The binder covers a surface of cytochrome c from Ottowia sp. that consists mostly of loops, rich in valine and proline, with a few helical residues alongside. It is an antibody Fv with a heavy and a light chain. The structures here are computed, so every effect on binding is a prediction rather than a measurement.

Target: MSARRIRVAHGALWLAAATACAGALAQEPDFAAPGKKLFVEGVPGQVNCALCHVLEHAGSQGPVGPNLNELGPDEERVRKAVRNGIGPMPAFSWLSDDQVTLLARYVAWASKPR

Starting design: VH: DVQLQESGPSLVKPSQTLSLTCSVTGDSILRGVWSWIRKFPGNRLEYMGFVMVQNIKDYNPSLKSRISITRDTSKNQYYLDLNSVTTEDTATYYCANGLLDYWGQGTLVTVSA VL: DIVLTQSPATLSVTPGNSVSLSCRASQSVYTSLHWYQQKSHESPRLLIKYASRLASGIPSRFSGSGSGTDFTLSINSVETEDFGMYFCQQSFDLPHTFGGGTKLEIK

Predicted complex (target, then binder):
Amino acid sequence: MSARRIRVAHGALWLAAATACAGALAQEPDFAAPGKKLFVEGVPGQVNCALCHVLEHAGSQGPVGPNLNELGPDEERVRKAVRNGIGPMPAFSWLSDDQVTLLARYVAWASKPR
Amino acid sequence: DVQLQESGPSLVKPSQTLSLTCSVTGDSILRGVWSWIRKFPGNRLEYMGFVMVQNIKDYNPSLKSRISITRDTSKNQYYLDLNSVTTEDTATYYCANGLLDYWGQGTLVTVSA
Amino acid sequence: DIVLTQSPATLSVTPGNSVSLSCRASQSVYTSLHWYQQKSHESPRLLIKYASRLASGIPSRFSGSGSGTDFTLSINSVETEDFGMYFCQQSFDLPHTFGGGTKLEIK
Repeated sequence: MSARRIRVAHGALWLAAATACAGALAQEPDFAAPGKKLFVEGVPGQVNCALCHVLEHAGSQGPVGPNLNELGPDEERVRKAVRNGIGPMPAFSWLSDDQVTLLARYVAWASKPR
Repeated sequence: DVQLQESGPSLVKPSQTLSLTCSVTGDSILRGVWSWIRKFPGNRLEYMGFVMVQNIKDYNPSLKSRISITRDTSKNQYYLDLNSVTTEDTATYYCANGLLDYWGQGTLVTVSA
Repeated sequence: DIVLTQSPATLSVTPGNSVSLSCRASQSVYTSLHWYQQKSHESPRLLIKYASRLASGIPSRFSGSGSGTDFTLSINSVETEDFGMYFCQQSFDLPHTFGGGTKLEIK
């Protein structure tokens, strides 16, 4: 009786449960770490995103811009806001095209619901 | 840790400019968001505006034509200027950081002839 | 501007009892709603940030709940030091706005 439950734990059933749990928690896209770094640190001497925005993945609690998890912007919306500014948010003219793309991908991904 | 302290006149005449200073110790104002808030008689609070790095700022629209918030990073101070005051501007004025978890002690400013 | 309406305006309570204070927003502020305490002759003190996150150094008898337009501050077993004014504040949209306050007083 107990041997069948132990064999099932060693056999077929452990594959499905263990694999699903480990896989779901381990996967972040390649842009997540460098995107977070750019979001939080910015470029020396310049404003960064974390000073104004909440983004849970970044651990930021910036108090004067919209909460990005609740706003849920797509890449296009982030790119336009970073390039052009919007209201009191300035244009980030010091960022390269690659840095803007990195932020847009990171923010769009990190702001989505789980 | 971070401490904020307001200073300035306690009495201002109508039509004059109210000017206050917030002195910050324990952190640099180069980074972060630095706010002014006032409390009217009767316990109504009003967020007046903020200033931050690169002189990014925003003002409550109700005050927009009369308010200026500036900073002097060499003195670690930031300032409130409110032009053309009336008796309706009588309030306790607070400086605070952007998270509003550090506040100055508040300074009562009375606008009276 | 987003209007925050606090109720009741005054709440009388015997120490040891529990209370709940209400804050309602004129439009969704999601979870960008914060609670402050202000005692006589003191500056406001942050209690709860982002609807439900207890601020540093605040006793666990304080808690917050809600999202969108309806928010509640709860004080479990009110202590004599808790009497004073309580304000909610939204940070979702500029200008940031405060509620009109609830006065918590001894019964």

Numbering runs sequentially along each chain and follows no antibody scheme. Binder residues are marked heavy or light, and all others belong to the target. Each round starts from the incumbent, the best design so far, and is compared with it.

## Round 1

Light Ser32 grazes the target's Asn67 and Glu70. What does light S32K do?

Result: The change is predicted to impair binding severely, and the incumbent stays. The complex cannot be modeled with confidence. Lysine could pair with a glutamate, but may be too long for this space.

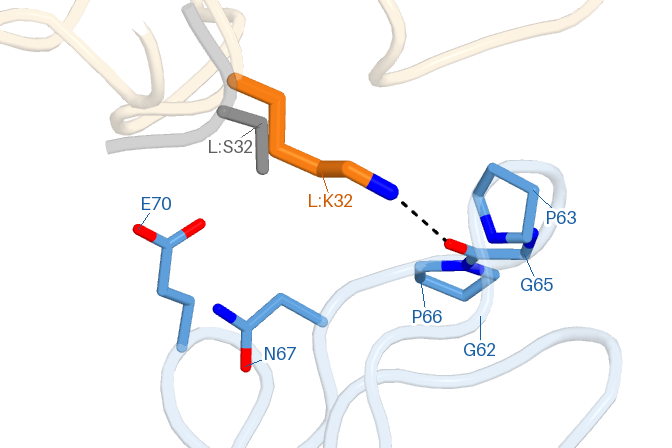
Light S32K near target Pro66, Asn67 and Glu70, with the old side chain gray, the new one orange and target residues blue. The close-ups each come from a single predicted structure, whose polar contacts are dashed; some don't hold up in repeat predictions, and the text doesn't count them.

## Round 2

Heavy Val53 rests against the target's Val47. How does heavy V53L fare?

Result: It is expected to help and is carried forward. Leucine meets the same Val47, and its longer reach may make that nonpolar contact snugger.

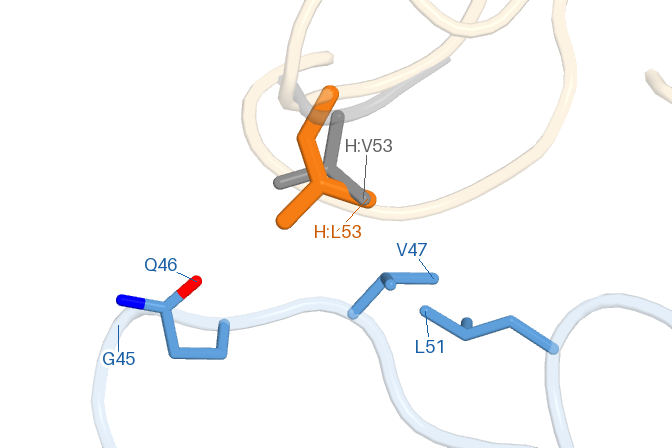
Heavy V53L beside target Gln46, Val47 and Leu51.

## Round 3

Light His96 hydrogen-bonds to the backbone of target Pro63 and lies against Val64. What follows from light H96W?

Result: The change is computed to be unfavorable and is dropped. Tryptophan keeps the Val64 contact but loses the hydrogen bond, a likely cost. Heavy Leu99 also leaves Gln61, and new packing against Glu70 and Pro88 apparently does not compensate.

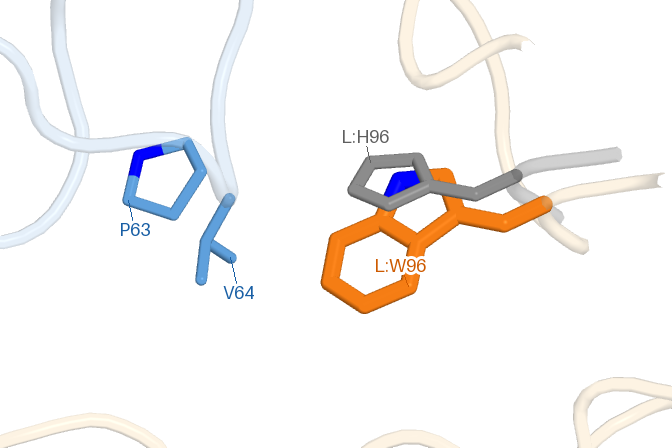
Light H96W beside target Pro63 and Val64.

## Round 4

Light Ser91 only brushes target Pro63. What is the effect of light S91R?

Result: This change is predicted to improve binding and joins the incumbent. Arginine scarcely meets Pro63 either, so the benefit may be indirect: a salt bridge between light Arg53 and Glu56, seen in the starting design, reappears.

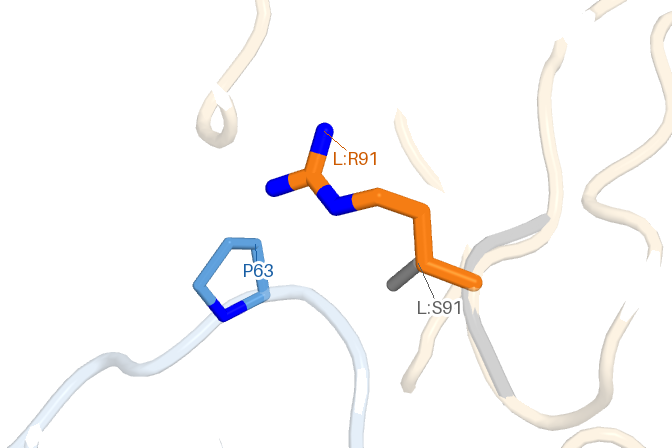
Light S91R near target Pro63.

## Round 5

Heavy Gln54 hydrogen-bonds to target Gln46 and the Val47 backbone, and lies against both residues and Trp94. Heavy Asp58 contacts Pro88. What happens with heavy Q54E and D58V together?

Result: The pair is predicted to diminish binding sharply and is discarded. No reliable arrangement of the complex emerges. Adding a charge at a hydrogen-bonding site and removing one nearby could each contribute.

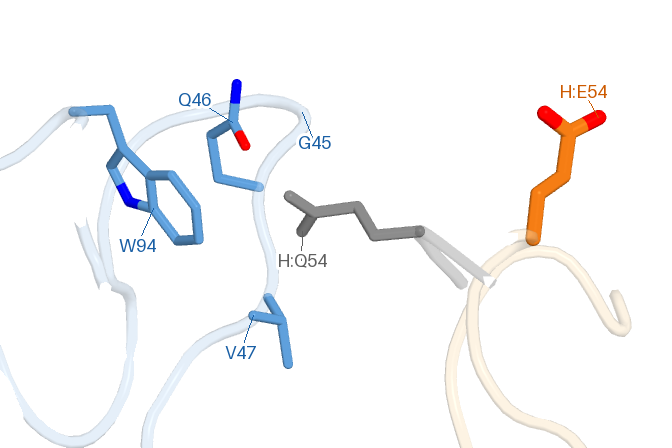
Heavy Q54E, laid onto the earlier design's pose, with target Gln46, Val47 and Trp94.

## Round 6

Heavy Leu53 touches target Val47, while heavy Gln54 engages Gln46, Val47 and Trp94. How do heavy L53I and Q54N compare?

Result: The variant is expected to be a weaker binder, so the incumbent stands. Isoleucine still meets Val47 and asparagine keeps both hydrogen bonds, but the Trp94 contact goes, as does that of heavy Asp58 with Pro88. Reduced packing may explain the outcome.

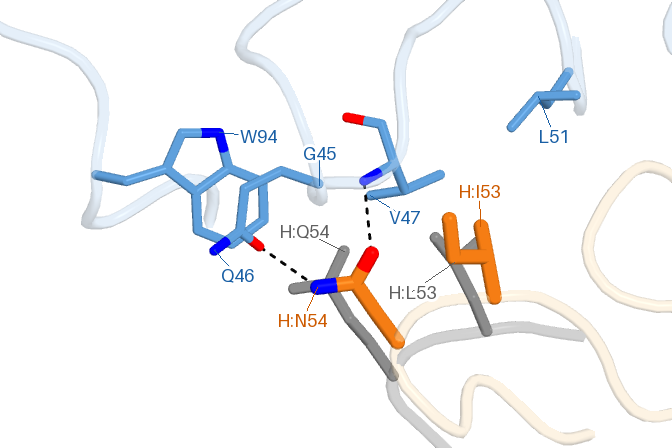
Heavy L53I and Q54N with target Gln46, Val47, Leu51 and Trp94.

## Round 7

Heavy Phe50 sits against target Val64, and heavy Gly98 grazes Pro63. What comes of heavy F50Q with G98F?

Result: Together they are expected to hurt badly, and neither is kept. The binder's placement becomes uncertain. Losing an aromatic ring over valine, crowding a glycine site, or both could be responsible.

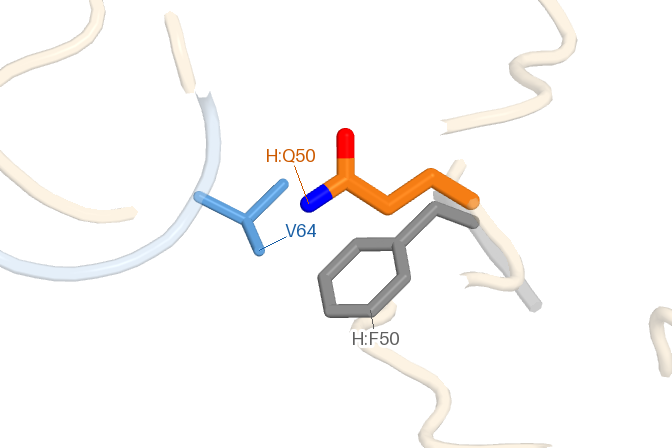
Heavy F50Q, laid onto the earlier design's pose, beside target Val64.

## Round 8

Heavy Ile56 spans target Val47 and Pro90. What does heavy I56V do?

Result: It is predicted to impair binding, and isoleucine stays. Valine, one carbon smaller, keeps Pro90 but loses Val47, suggesting that reach matters here. The hydrogen bond from light His96 to Pro63 also disappears.

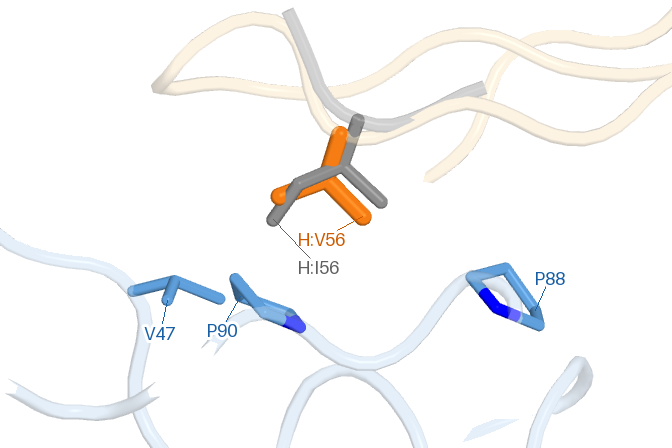
Heavy I56V among target Val47, Pro88 and Pro90.

## Round 9

Heavy Phe50 contacts target Val64, while light Phe92 skims Pro66 and Glu70. How does heavy F50W fare with light F92T?

Result: The pair is predicted to boost binding, and both changes are adopted. Tryptophan reaches Pro88 as well as Val64, while threonine makes no lasting target contact. The broader ring may outweigh the loss of three polar links: the light Thr31 side chain with Glu70, light Arg53 with Glu56, and light His96 with Pro63. Neither change is tested alone, so the credit remains uncertain.

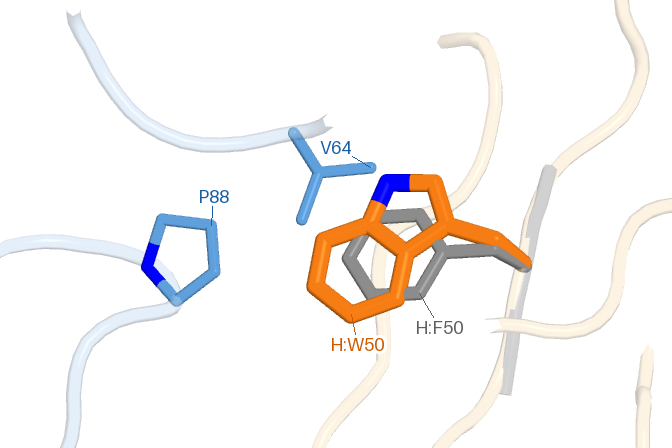
Heavy F50W with target Val64 and Pro88.

## Round 10

Heavy Gly98 has only a faint contact with target Pro63. What follows from heavy G98P?

Result: Proline is computed to be unfavorable, so glycine remains. The Pro63 contact stays faint, and light Thr31 regains a hydrogen bond to Glu70. These contacts do not explain the outcome; proline may constrain the loop.

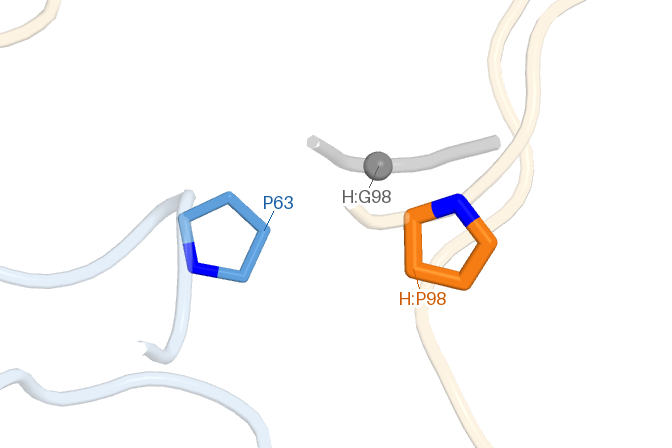
Heavy G98P near target Pro63.

## Round 11

Heavy Leu53 meets target Val47, and heavy Gln54 bonds to Gln46 and the Val47 backbone. Light Tyr50 rests on Val54, and light Arg91 grazes Pro63. What happens when heavy L53Y and Q54H accompany light Y50I and R91M?

Result: This variant is expected to be a much weaker binder and is set aside. It yields no trustworthy model of the complex. Two adjacent rings might crowd the Val47 loop, but any of the four changes could contribute.

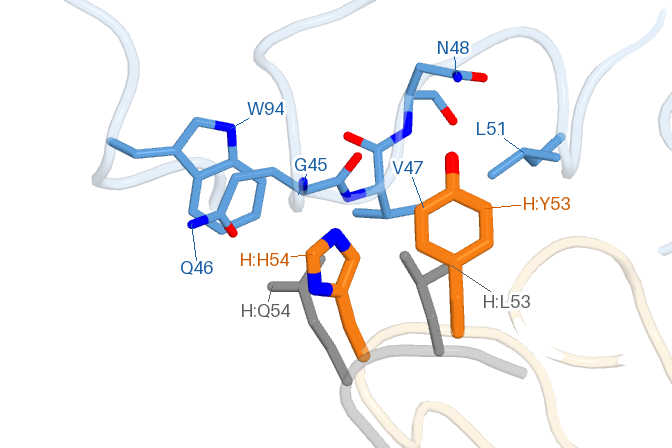
Heavy L53Y and Q54H, laid onto the earlier design's pose, with target Gln46, Val47 and Leu51.

## Round 12

Heavy Gln54 both hydrogen-bonds to and nestles against target Gln46 and Val47. What does heavy Q54N do alone?

Result: It is predicted to diminish binding and is not adopted. Asparagine preserves the hydrogen bonds but loses the packing, probably because it is shorter. A regained bond between light Thr31 and Glu70 seems insufficient to offset this.

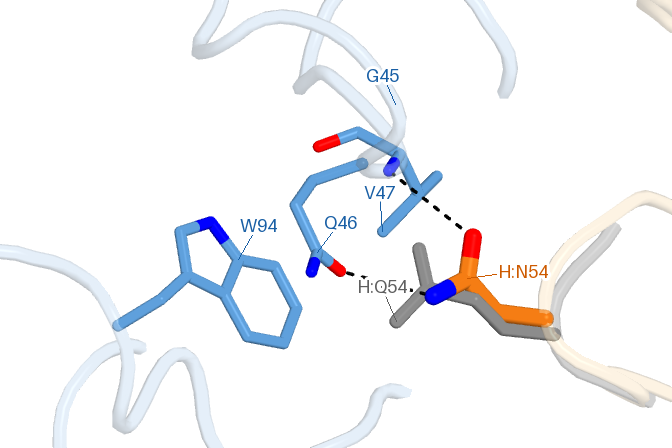
Heavy Q54N with target Gln46, Val47 and Trp94.

## Round 13

Heavy Lys57 lies at the fringe of target Pro88. How does heavy K57T fare?

Result: The change is expected to hurt, and lysine stays. Threonine is just as marginal to Pro88, so the contacts offer no explanation.

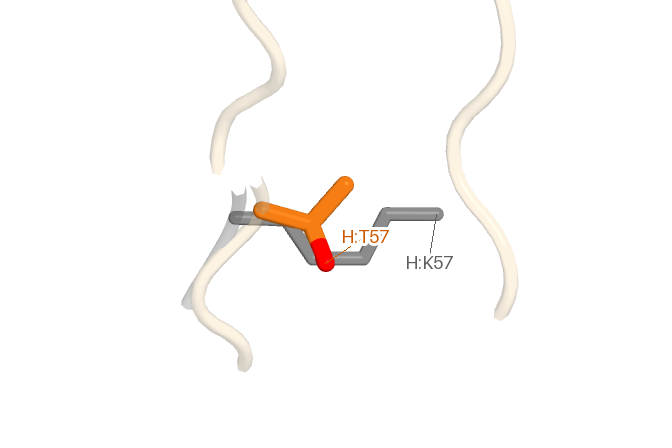
Heavy K57T, with no target residue close enough to be drawn.

## Round 14

Heavy Leu53 touches target Val47, heavy Gln54 engages Gln46 and Val47, and heavy Leu99 rests on Pro63. Light Thr31 has a backbone hydrogen bond to Glu70. What comes of heavy L53M, Q54N and L99H with light T31S?

Result: The combination is computed to be favorable and becomes the incumbent. Methionine contacts both Gln46 and Val47, while asparagine keeps both hydrogen bonds and touches Val47. Histidine reaches Gln61 as well as Pro63, and serine retains the backbone bond. Since heavy Q54N alone is predicted to impair binding, its companions probably compensate for it or alter its setting.

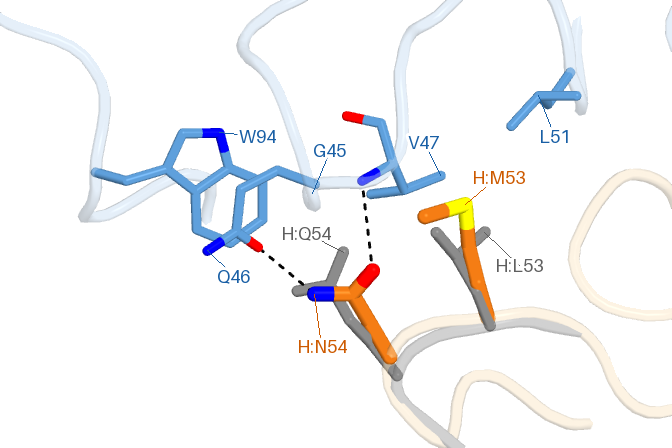
Heavy L53M and Q54N with target Gly45, Gln46, Val47 and Leu51.

## Round 15

Heavy Ile56 still bridges target Val47 and Pro90. What is the effect of heavy I56T?

Result: Threonine is predicted to impair binding greatly and is rejected. It leaves Val47 and only skims Pro88 and Pro90. Heavy Trp50 loses Pro88 and heavy Asn54 loses its bond to the Val47 backbone, although heavy Met52 and Met53 gain contacts. A smaller, polar side chain appears poorly suited to this nonpolar patch.

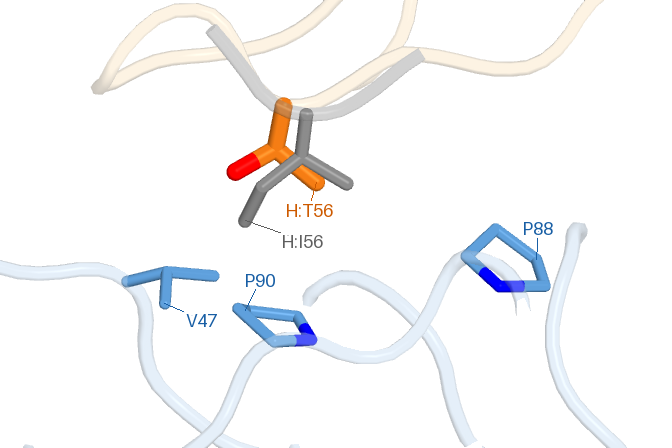
Heavy I56T among target Val47, Pro88 and Pro90.

## The resulting design

The best design overall comes from round 14. It carries heavy F50W, V53M, Q54N and L99H, with light T31S, S91R and F92T. It is expected to be a far stronger binder than the starting design, and its interface is modeled with confidence.

Final design: VH: DVQLQESGPSLVKPSQTLSLTCSVTGDSILRGVWSWIRKFPGNRLEYMGWVMMNNIKDYNPSLKSRISITRDTSKNQYYLDLNSVTTEDTATYYCANGHLDYWGQGTLVTVSA VL: DIVLTQSPATLSVTPGNSVSLSCRASQSVYSSLHWYQQKSHESPRLLIKYASRLASGIPSRFSGSGSGTDFTLSINSVETEDFGMYFCQQRTDLPHTFGGGTKLEIK

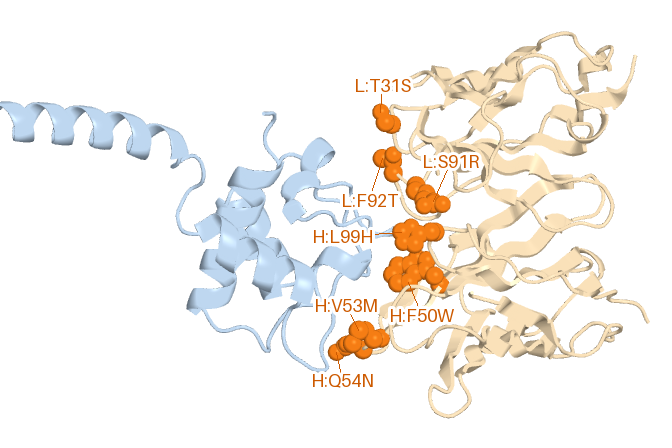
The whole final complex, with the target pale blue, the binder pale orange and side chains that differ from the start as orange spheres.

What does this target want from a binder?

The predictions favor broad nonpolar contact with its valines and prolines, supplied mainly by the second heavy-chain binding loop. The clearest preference is isoleucine at heavy 56, spanning Val47 and Pro90. At heavy 53, leucine is favored over valine against Val47. Methionine there, and tryptophan at heavy 50 across Val64 and Pro88, each belong to a favored combination. Heavy 54 suits a neutral amide that hydrogen-bonds to Gln46 and the Val47 backbone, with glutamine preferred in the one direct comparison.

Around this core, heavy Val33 and His99 and light His96 cover Gln61, Pro63 and Val64, while heavy Met52 meets Leu51 and Cys52 and heavy Asp58 meets Pro88. Light Tyr30 and Ser31 hold Glu70, and light Tyr50 rests on Val54.

The predictions argue against valine or threonine at heavy 56, lysine at light 32, tryptophan at light 96, proline at heavy 98 and threonine at heavy 57. Several of these positions hardly meet the target, so a faint contact does not mean that a residue can be changed freely.